Mutating a nanobody against a bacterial plasmid stabilization protein

The starting design was a 113-residue nanobody, modelled with its CDR2 loop lying against a largely helical surface of a bacterial plasmid stabilization protein. None of these binders was made or assayed; every structure and binding outcome is a computed prediction.

Target sequence, possibly one domain of the protein: MRRSTNTRLSIVSRYYTLSAKAQRDIHSIAKQSMANFGEMQTREYVTGLKEVLGGLAINPDKGKSFTNKSDQREYCYLRYMSHVVYYRQRERDIFIIRILHRRMLPERHL

Starting nanobody: QVQLQESGGGLVQAGGSLRLSCAASGNTSELDNFGWYRQAPGKEREFVAAIFWLDITYYADSVKGRFTISRDNAKNTVYLQMNSLKPEDTAVYYCASGFGKYWGQGTQVTVSS

Computed backbone of the complex, before any changes:
């Protein structure tokens, strides 16, 4: 009975917390998308991102892991369209660290 | 179940300003976006501005830099500050929420040259 949220614990975190930088990342993504693609596409993109973050909070094992060599910490990530959501799992939530364009190197921005 | 009530429309000279308000009441707990739309006589309704999750804002190109959408969540009220008004801004302005599920009655804005 595999699910990324460990059901044997009977308590599953259902929330995420955005870092200040991740919140600014979302604003920047929306602003740039408006400039390049207009309101309809931006609304769809940002709505989808909100849904992905909610789904990730329910199922945090959906992403992959890596160790950042700059600080020797383990991070998780999940791709959404042109961006990558970087996060950590915590005891009662997931912490969304950054949402970076897929061409950006995470080492410099985490 | 949700009611939206606009106010603040009126007649103003070109270059002037108006502030529209949209008060939401009823079961507002699931509303995470609000928008302003407008419709001039003989034209299709068009998008003006929206405010969404995390107070992210969107603007039509025709109003960018002149109009500002904002909200006061404690009052369940959304505002549209309209500056540097032009005759082309003349329209009935509608407030919407729930991705178009709920609409206000509209408020007339008339900009004279």
């Amino acid at each position: 009975m595999r699910r990324s949220t460990n059901t044997r614990l009977s308590i599953v975190s259902r929330y995420y917390t955005l870092s200040a930088k991740a919140q600014r990342d979302i604003h920047s993504i929306a602003k740039q998308s408006m400039a390049n693609f207009g309101e309809m596409q931006t609304r769809e993109y940002v709505t989808g991102l909100k849904e992905v973050l909610g789904g990730l909070a329910i199922n945090p094992d959906k992403g992959k892991s890596f160790t950042n060599k700059s600080d020797q910490r383990e991070y998780c990530y999940l791709r959404y369209m042109s961006h990558v959501v970087y996060y950590r799992q915590r005891e009662r939530d997931i912490f969304i660290i950054r949402i970076l364009h897929r061409r950006m190197l995470p080492e410099r921005h985490l | 179940q949700v009611q939206l009530q606009e106010s603040g429309g009126g007649l103003v000279q070109a270059g002037g300003s108006l502030r529209l308000s949209c008060a939401a009441s009823g079961n507002t707990s699931e509303l995470d976006n609000f928008g302003w739309y407008r419709q001039a006589p003989g034209k299709e309704r068009e998008f003006v501005a929206a405010i969404f999750w995390l107070d992210i804002t969107y603007y039509a190109d025709s109003v960018k830099g002149r109009f500002t959408i904002s909200r006061d969540n404690a009052k369940n009220t959304v505002y549209l500050q309209m500056n540097s008004l032009k005759p082309e801004d003349t329209a009935v302005y509608y407030c919407a929420s729930g991705f178009g599920k709920y609409w206000g009655q509209g408020t007339q804005v008339t900009v004279s040259s």

Residues are numbered sequentially along each chain, not by an antibody scheme. In CDR2, the binder's W53 sat among the target's I26, V46, K50 and L53, with binder F52 beside it on target V46 and T47. Binder L54 rested against target L18 and I26, and its backbone hydrogen-bonded to target H27, which binder I56 also touched. Binder Y58 covered target M34 and T42. Outside that loop, D32 in CDR1 formed a salt bridge with target K50, framework F47 leaned on target E39, and F99 in CDR3 lay along target R43.

At each step a script made one or more mutations in the parent, meaning the best design so far. Mutations always refer to the nanobody.

1. Swapping in Y58N left the nanobody a weaker predicted binder. The CDR2 tyrosine had spanned target M34 and T42, whereas the shorter, polar asparagine reached only M34. Elsewhere, binder Y37 gained hydrogen bonds to target E39 and R43, and binder F47 met target M34. These gains evidently did not make up for the nonpolar surface lost at position 58, and the starting design remained the parent.

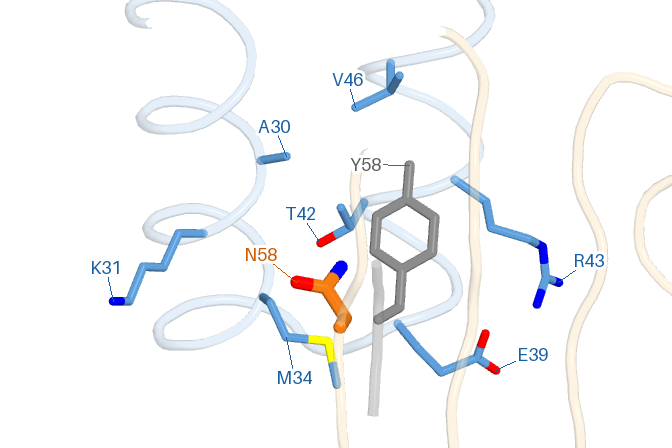
Y58N near target M34, E39 and T42, with the old side chain gray, the new one orange and target residues blue. Each close-up shows one of several predicted models, with close polar atoms joined by dashes; the description keeps to bonds found in a majority of the models.

2. In the T28I+D55G+Y58N variant, predicted binding was far weaker than in the parent. The complex could not be modelled reliably, so there were no new contacts to read. Binder T28 in CDR1 had made no consistent contact, and D55 in CDR2 had only grazed target H27. Y58N had done less harm alone, which suggests that the other mutations added to the damage, although their shares cannot be separated.

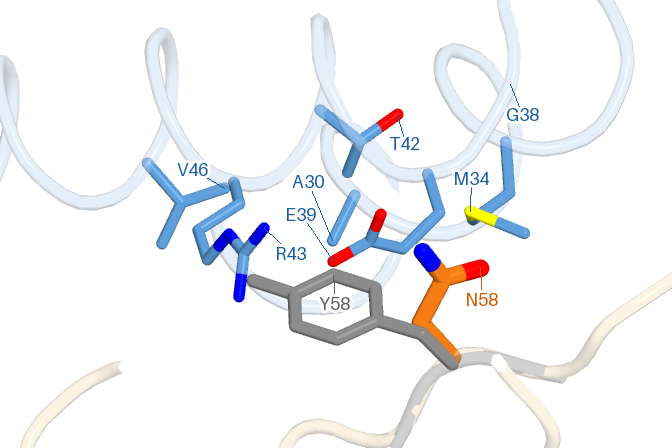
Y58N near target M34 and T42, with the variant laid onto the earlier design's pose.

3. The sequence containing N33D+F52I+G100R was predicted to bind the target more tightly. In CDR2, the isoleucine kept the phenylalanine's contact with target V46 but let go of T47. In CDR3, the arginine reached target M40, where glycine had offered nothing, though it also brought a positive charge close to target R43. Position 33 in CDR1 had no steady partner before or after. Binder Y37 gained a hydrogen bond to target E39, and binder I56 settled against target I26. No single mutation can be given the credit, and all three passed into the new parent.

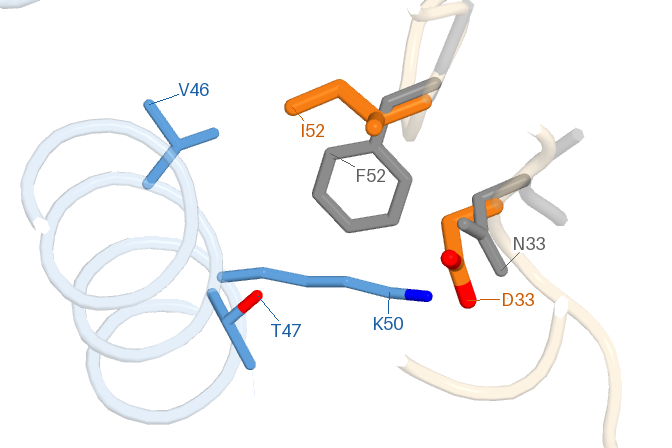
F52I and N33D, drawn with target V46, T47 and K50.

4. The W53L+Y58R+F99D mutations severely compromised predicted affinity, and no dependable pose emerged. The parent had placed W53 in the pocket around target I26 and V46, Y58 across target M34, E39 and T42, and F99 against target R43 and T47. One aromatic ring was thus replaced by a smaller side chain and the others by charged ones. That much lost nonpolar surface is a plausible cause, but the result does not say which loss mattered most.

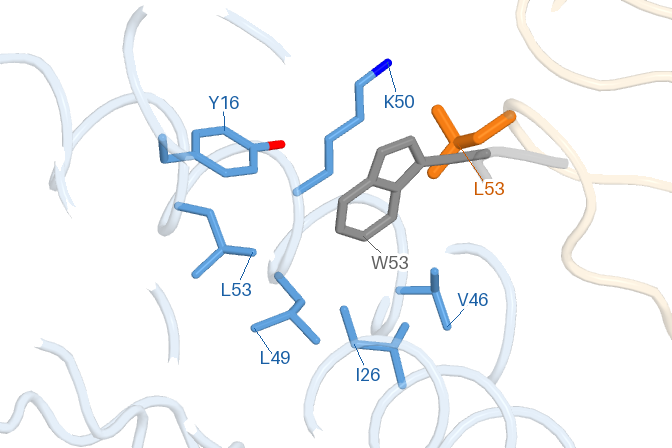
W53L among target Y16, I26, V46, K50 and L53, with the variant laid onto the earlier design's pose.

5. The L54T variant was predicted to associate with the target far less readily than the parent. The leucine had nestled against target L18 and I26; with threonine, the nanobody had no trustworthy placement. Threonine is shorter, branches next to the backbone and carries a hydroxyl, so it probably could neither reach nor match this hydrophobic patch. As the only change, it marked position 54 as a sensitive part of the interface.

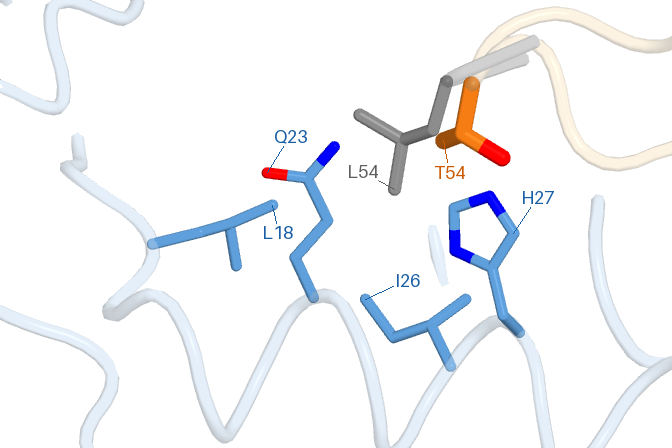
L54T beside target L18, Q23, I26 and H27, with the variant laid onto the earlier design's pose.

6. R100W, when placed in the parent, left predicted binding about where it was. The arginine had touched target M40 while sitting near the like charge of target R43. Tryptophan removed that repulsion and lay against R43 itself, but gave up M40, while binder W53 picked up target Y16. The gains and losses may simply have cancelled, and the parent kept its arginine.

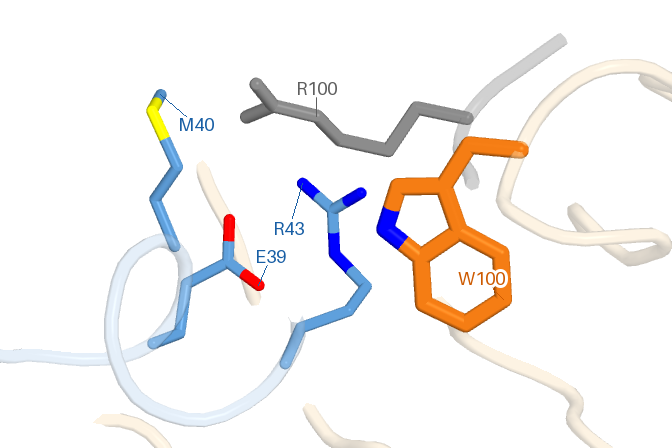
R100W alongside target E39, M40 and R43.

7. Swapping in D55F made the nanobody a much weaker predicted binder. The aspartate had just brushed target H27, whereas the phenylalanine pressed against target L18 and Q23. Binder L54, meanwhile, lost both target L18 and I26, and binder F99 lost target R43. Some contacts appeared elsewhere, including a hydrogen bond from binder W53 to target Y16, without rescuing the design. The ring seems to have displaced its neighbor from the hydrophobic patch, so a new contact came at the price of a more useful one.

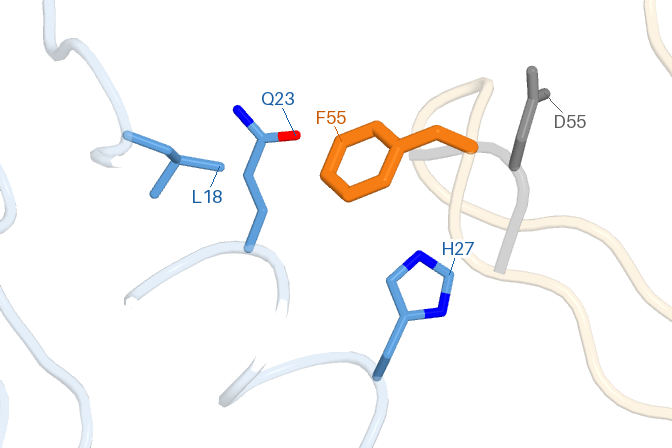
D55F with target L18, Q23 and H27.

8. With Y58N, now made in the step 3 design, the modelled interaction was far weaker than the parent's. The tyrosine had covered target M34, E39 and T42, and asparagine again held only M34. Binder W53 gained a contact with target Y16, to little apparent effect. The same mutation had now been unfavorable in two backgrounds, which argued that a short polar side chain is a poor match for this surface.

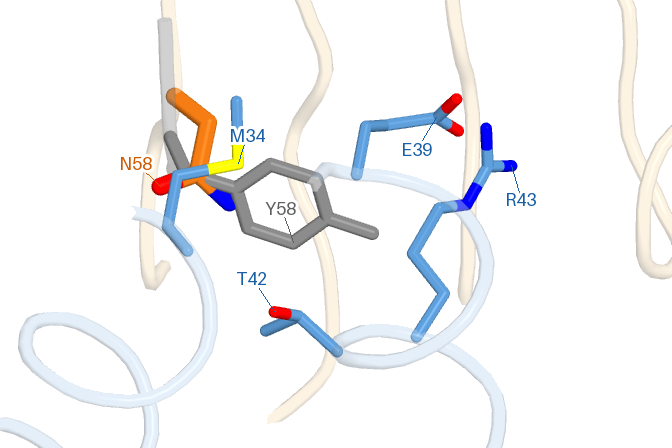
Y58N facing target M34, E39, T42 and R43.

9. The sequence containing F34Y bound with essentially unchanged predicted tightness. The binder's F34, in CDR1, had no steady contact with the target, and the tyrosine came only into fleeting contact with target R43. An extra hydroxyl on a residue so little involved would be expected to do little. The mutation was not carried forward.

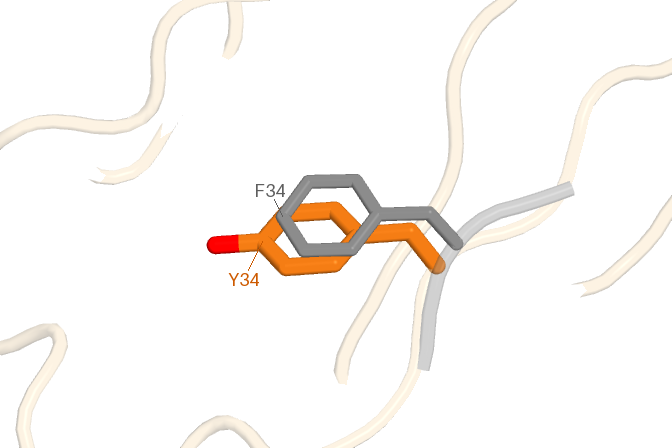
F34Y, with no target residue close enough to be drawn.

10. The D55F+F99W pair sharply reduced predicted affinity and left the binding pose uncertain. Binder D55 had been at the edge of target H27, and F99 had rested on target R43 and T47. D55F alone had been very damaging in this same parent and could account for the result. All that can be said of the larger ring at position 99 is that it did not compensate.

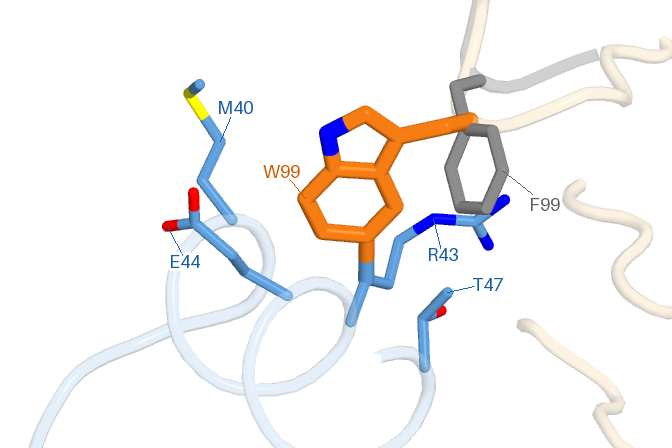
F99W near target M40, R43, E44 and T47.

11. The L54S+Y58E+R100W variant was predicted to associate far less readily than the parent, and no convincing complex was obtained. R100W had been neutral alone, so suspicion falls on the CDR2 changes. Serine removed the leucine side chain from target L18 and I26, much as threonine had. Glutamate put a negative charge where tyrosine had lain against target M34 and the acidic E39. Either or both could have been responsible.

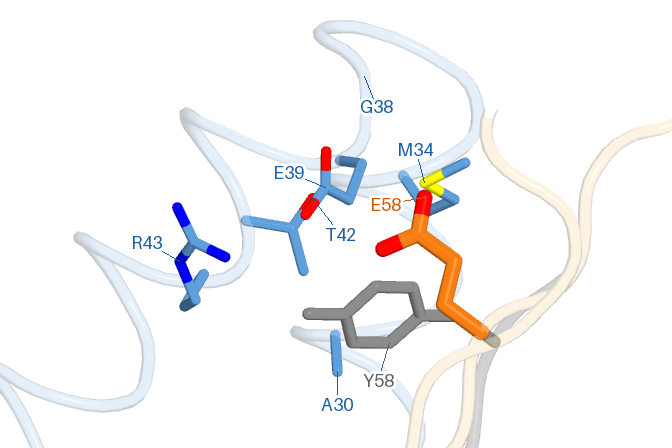
Y58E near target M34, E39 and T42, with the variant laid onto the earlier design's pose.

12. Y59F+F99N, when placed in the parent, shifted predicted binding favorably. Position 59 in CDR2 only skimmed target M34, with or without its hydroxyl. At position 99, the ring's contacts with target R43 and T47 gave way to a marginal touch on R43, and binder R100 no longer sat close to that arginine. Relief of this charge repulsion may have helped, but the contacts do not fully explain the gain, and neither mutation was tried alone. Both were kept in the new parent.

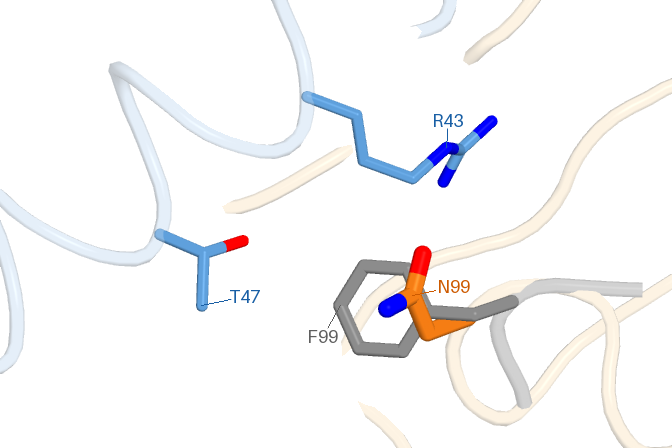
F99N beside target R43 and T47.

13. Swapping in W53A produced a far weaker predicted binder, with no reliable pose. The indole had filled the space between target I26, V46, K50 and L53, a largely hydrophobic site to which the lysine can contribute its aliphatic stem. A methyl group would leave most of that space empty. This single mutation isolated what step 4 had only suggested, that the tryptophan probably serves as an anchor.

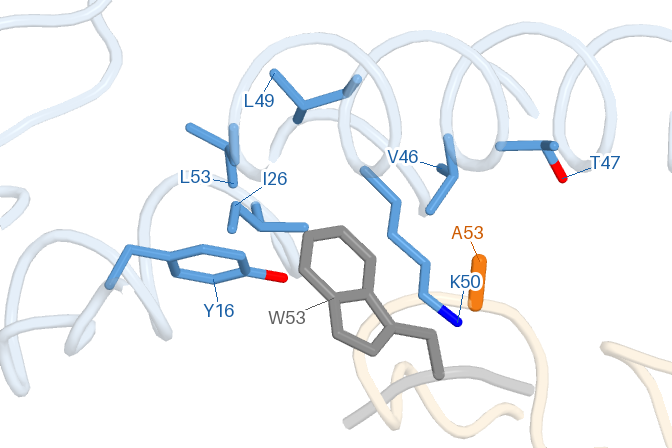
W53A amid target Y16, I26, V46, K50 and L53.

14. In the Y58L variant, the predicted grip on the target was stronger than in the parent. Leucine kept the tyrosine's contacts with target M34 and T42 and dropped the one with E39, while binder I56 lost touch with target I26. Position 58 therefore did not need an aromatic ring. Leucine is similar in size to asparagine, which had fared badly here, so its nonpolar character and its hold on T42 are the likely differences. This variant became the parent.

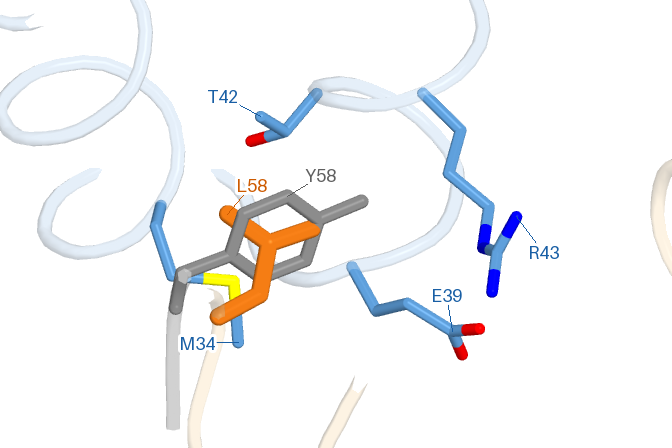
Y58L with target M34, E39, T42 and R43.

15. The sequence containing G35K+W53Q was predicted to bind far more loosely, and its position on the target could not be established. Glutamine replaced the binder's large indole with a smaller, polar group in the pocket around target I26 and V46. Binder G35 in CDR1 had been just within reach of target R43, so a lysine there could have added crowding and repulsion. Given step 13, losing the tryptophan may have been enough, and the lysine's own effect is unknown.

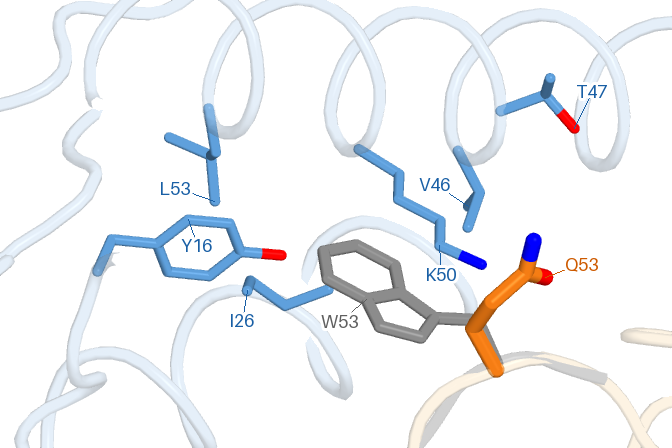
W53Q among target I26, V46, K50 and L53, with the variant laid onto the earlier design's pose.

16. The L58V mutation lowered predicted affinity. Valine, one carbon shorter than leucine, still met target M34 but no longer reached T42, and binder Y37 stopped resting against target E39. Being hydrophobic was apparently not sufficient. Tyrosine and leucine had both bridged M34 and T42, whereas asparagine and valine held only M34 and each fell behind its parent. Leucine stayed.

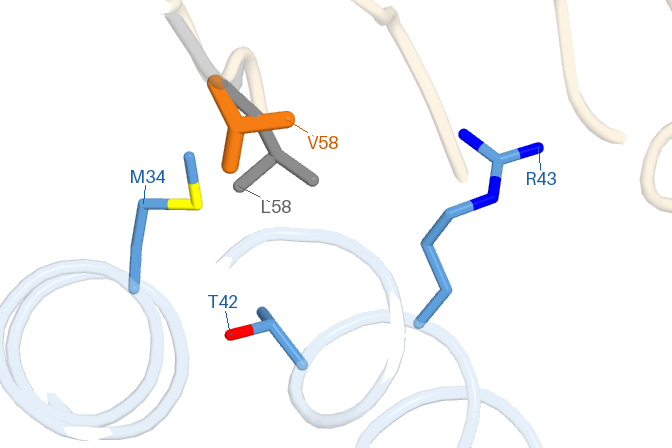
L58V near target M34, T42 and R43.

17. The L54G+L58N+F59Y variant was predicted to associate far less readily than the parent, and it sat on the target in a different pose. Position 54 lost target L18 and I26 and the backbone hydrogen bond to H27, leaving only a glancing contact with A30. Position 58 left target M34 and T42 and hydrogen-bonded to T47, while position 59 lost its slight contact with M34. Removing both leucines probably freed the loop from its site. The new hydrogen bond belonged to that altered pose and is no argument for asparagine.

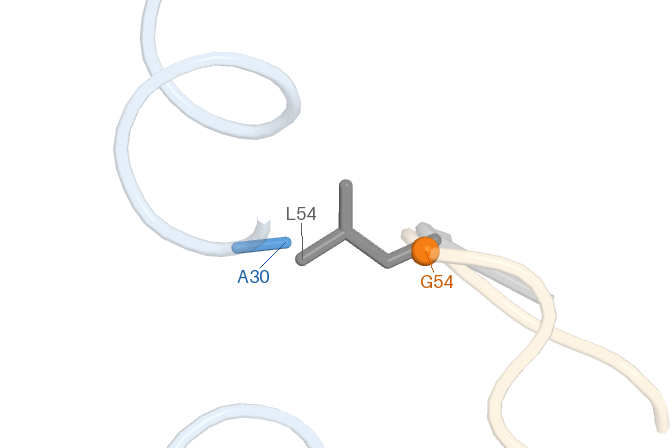
L54G near target A30, with the old binder laid onto the new pose.

18. I52Y, when placed in the parent, shifted predicted binding unfavorably. The isoleucine had sat against target V46, whereas tyrosine lay along target R43 and hydrogen-bonded to E39. Binder W53 gained target L49, and binder N99 gained a hydrogen bond to R43. However, a salt bridge that binder D33 had by now formed with R43 was lost, as was binder Y37's packing against E39. Binder R100 also left target M40 and came close to R43 again. The tyrosine seems to have traded a good nonpolar contact for a disturbance of the charged network nearby.

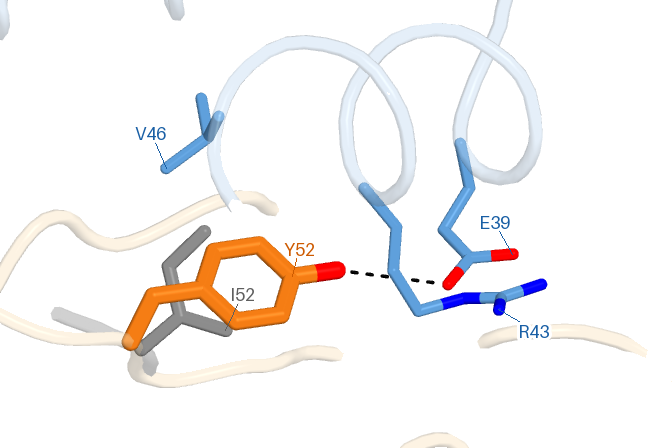
I52Y with target E39, R43 and V46.

19. Swapping in L54M+N99K+R100Q left the nanobody a weaker predicted binder. Methionine preserved the leucine's contacts with target L18 and I26 and the backbone hydrogen bond to H27, and added side-chain contacts with Q23 and H27. In CDR3, position 99 moved from the fringe of target R43 to the fringe of T47 and E51, and position 100 exchanged its contact with target M40 for a hydrogen bond to E39. The contacts do not identify a culprit, though they show that a longer hydrophobic residue at 54 could still occupy the patch. The parent was retained.

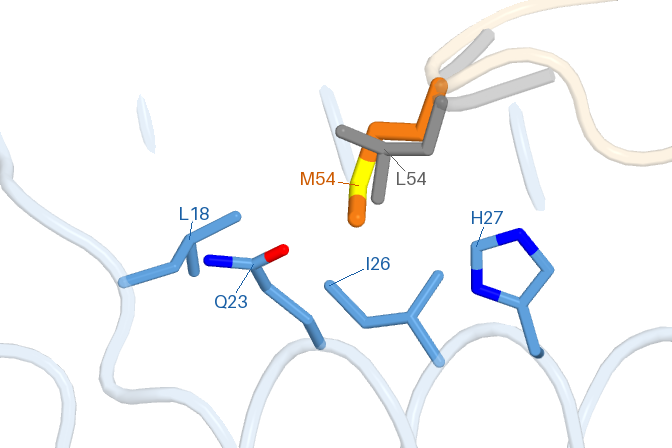
L54M against target L18, Q23, I26 and H27.

The best design overall was the one from step 14, carrying N33D+F52I+Y58L+Y59F+F99N+G100R. It was predicted to bind far better than the starting nanobody, and its interface was modelled with confidence.

Final nanobody: QVQLQESGGGLVQAGGSLRLSCAASGNTSELDDFGWYRQAPGKEREFVAAIIWLDITLFADSVKGRFTISRDNAKNTVYLQMNSLKPEDTAVYYCASGNRKYWGQGTQVTVSS

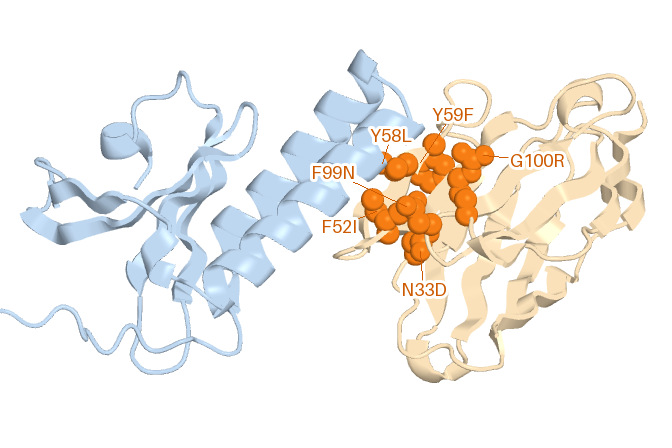
The whole final complex, with the target pale blue, the binder pale orange and the side chains that differ from the start as orange spheres.

What the predictions favored for this target was a well-fitted hydrophobic CDR2. Binder position 53 did best as tryptophan, filling the pocket of target I26, V46, K50 and L53. Position 54 called for a nonpolar side chain like leucine, able to reach target L18 and I26, and position 58 for one spanning target M34 and T42, where leucine surpassed both tyrosine and valine. Isoleucine at 52, against target V46, was preferred to tyrosine, and binder I56 completed the surface at target H27 and A30.

Around that core, the favored design paired binder D32 and D33 with target K50 and R43. Framework Y37 hydrogen-bonded to target E39 and R43, and framework F47 lay against target M34 and E39, though these supporting contacts were not tested individually. CDR3 looked more forgiving, with no ring required at 99 and either arginine or tryptophan tolerated at 100. The predictions argued against shrinking 53, putting short or polar residues at 54 or 58, and adding a bulky ring at 55, where new contacts came at the expense of the neighboring leucine's.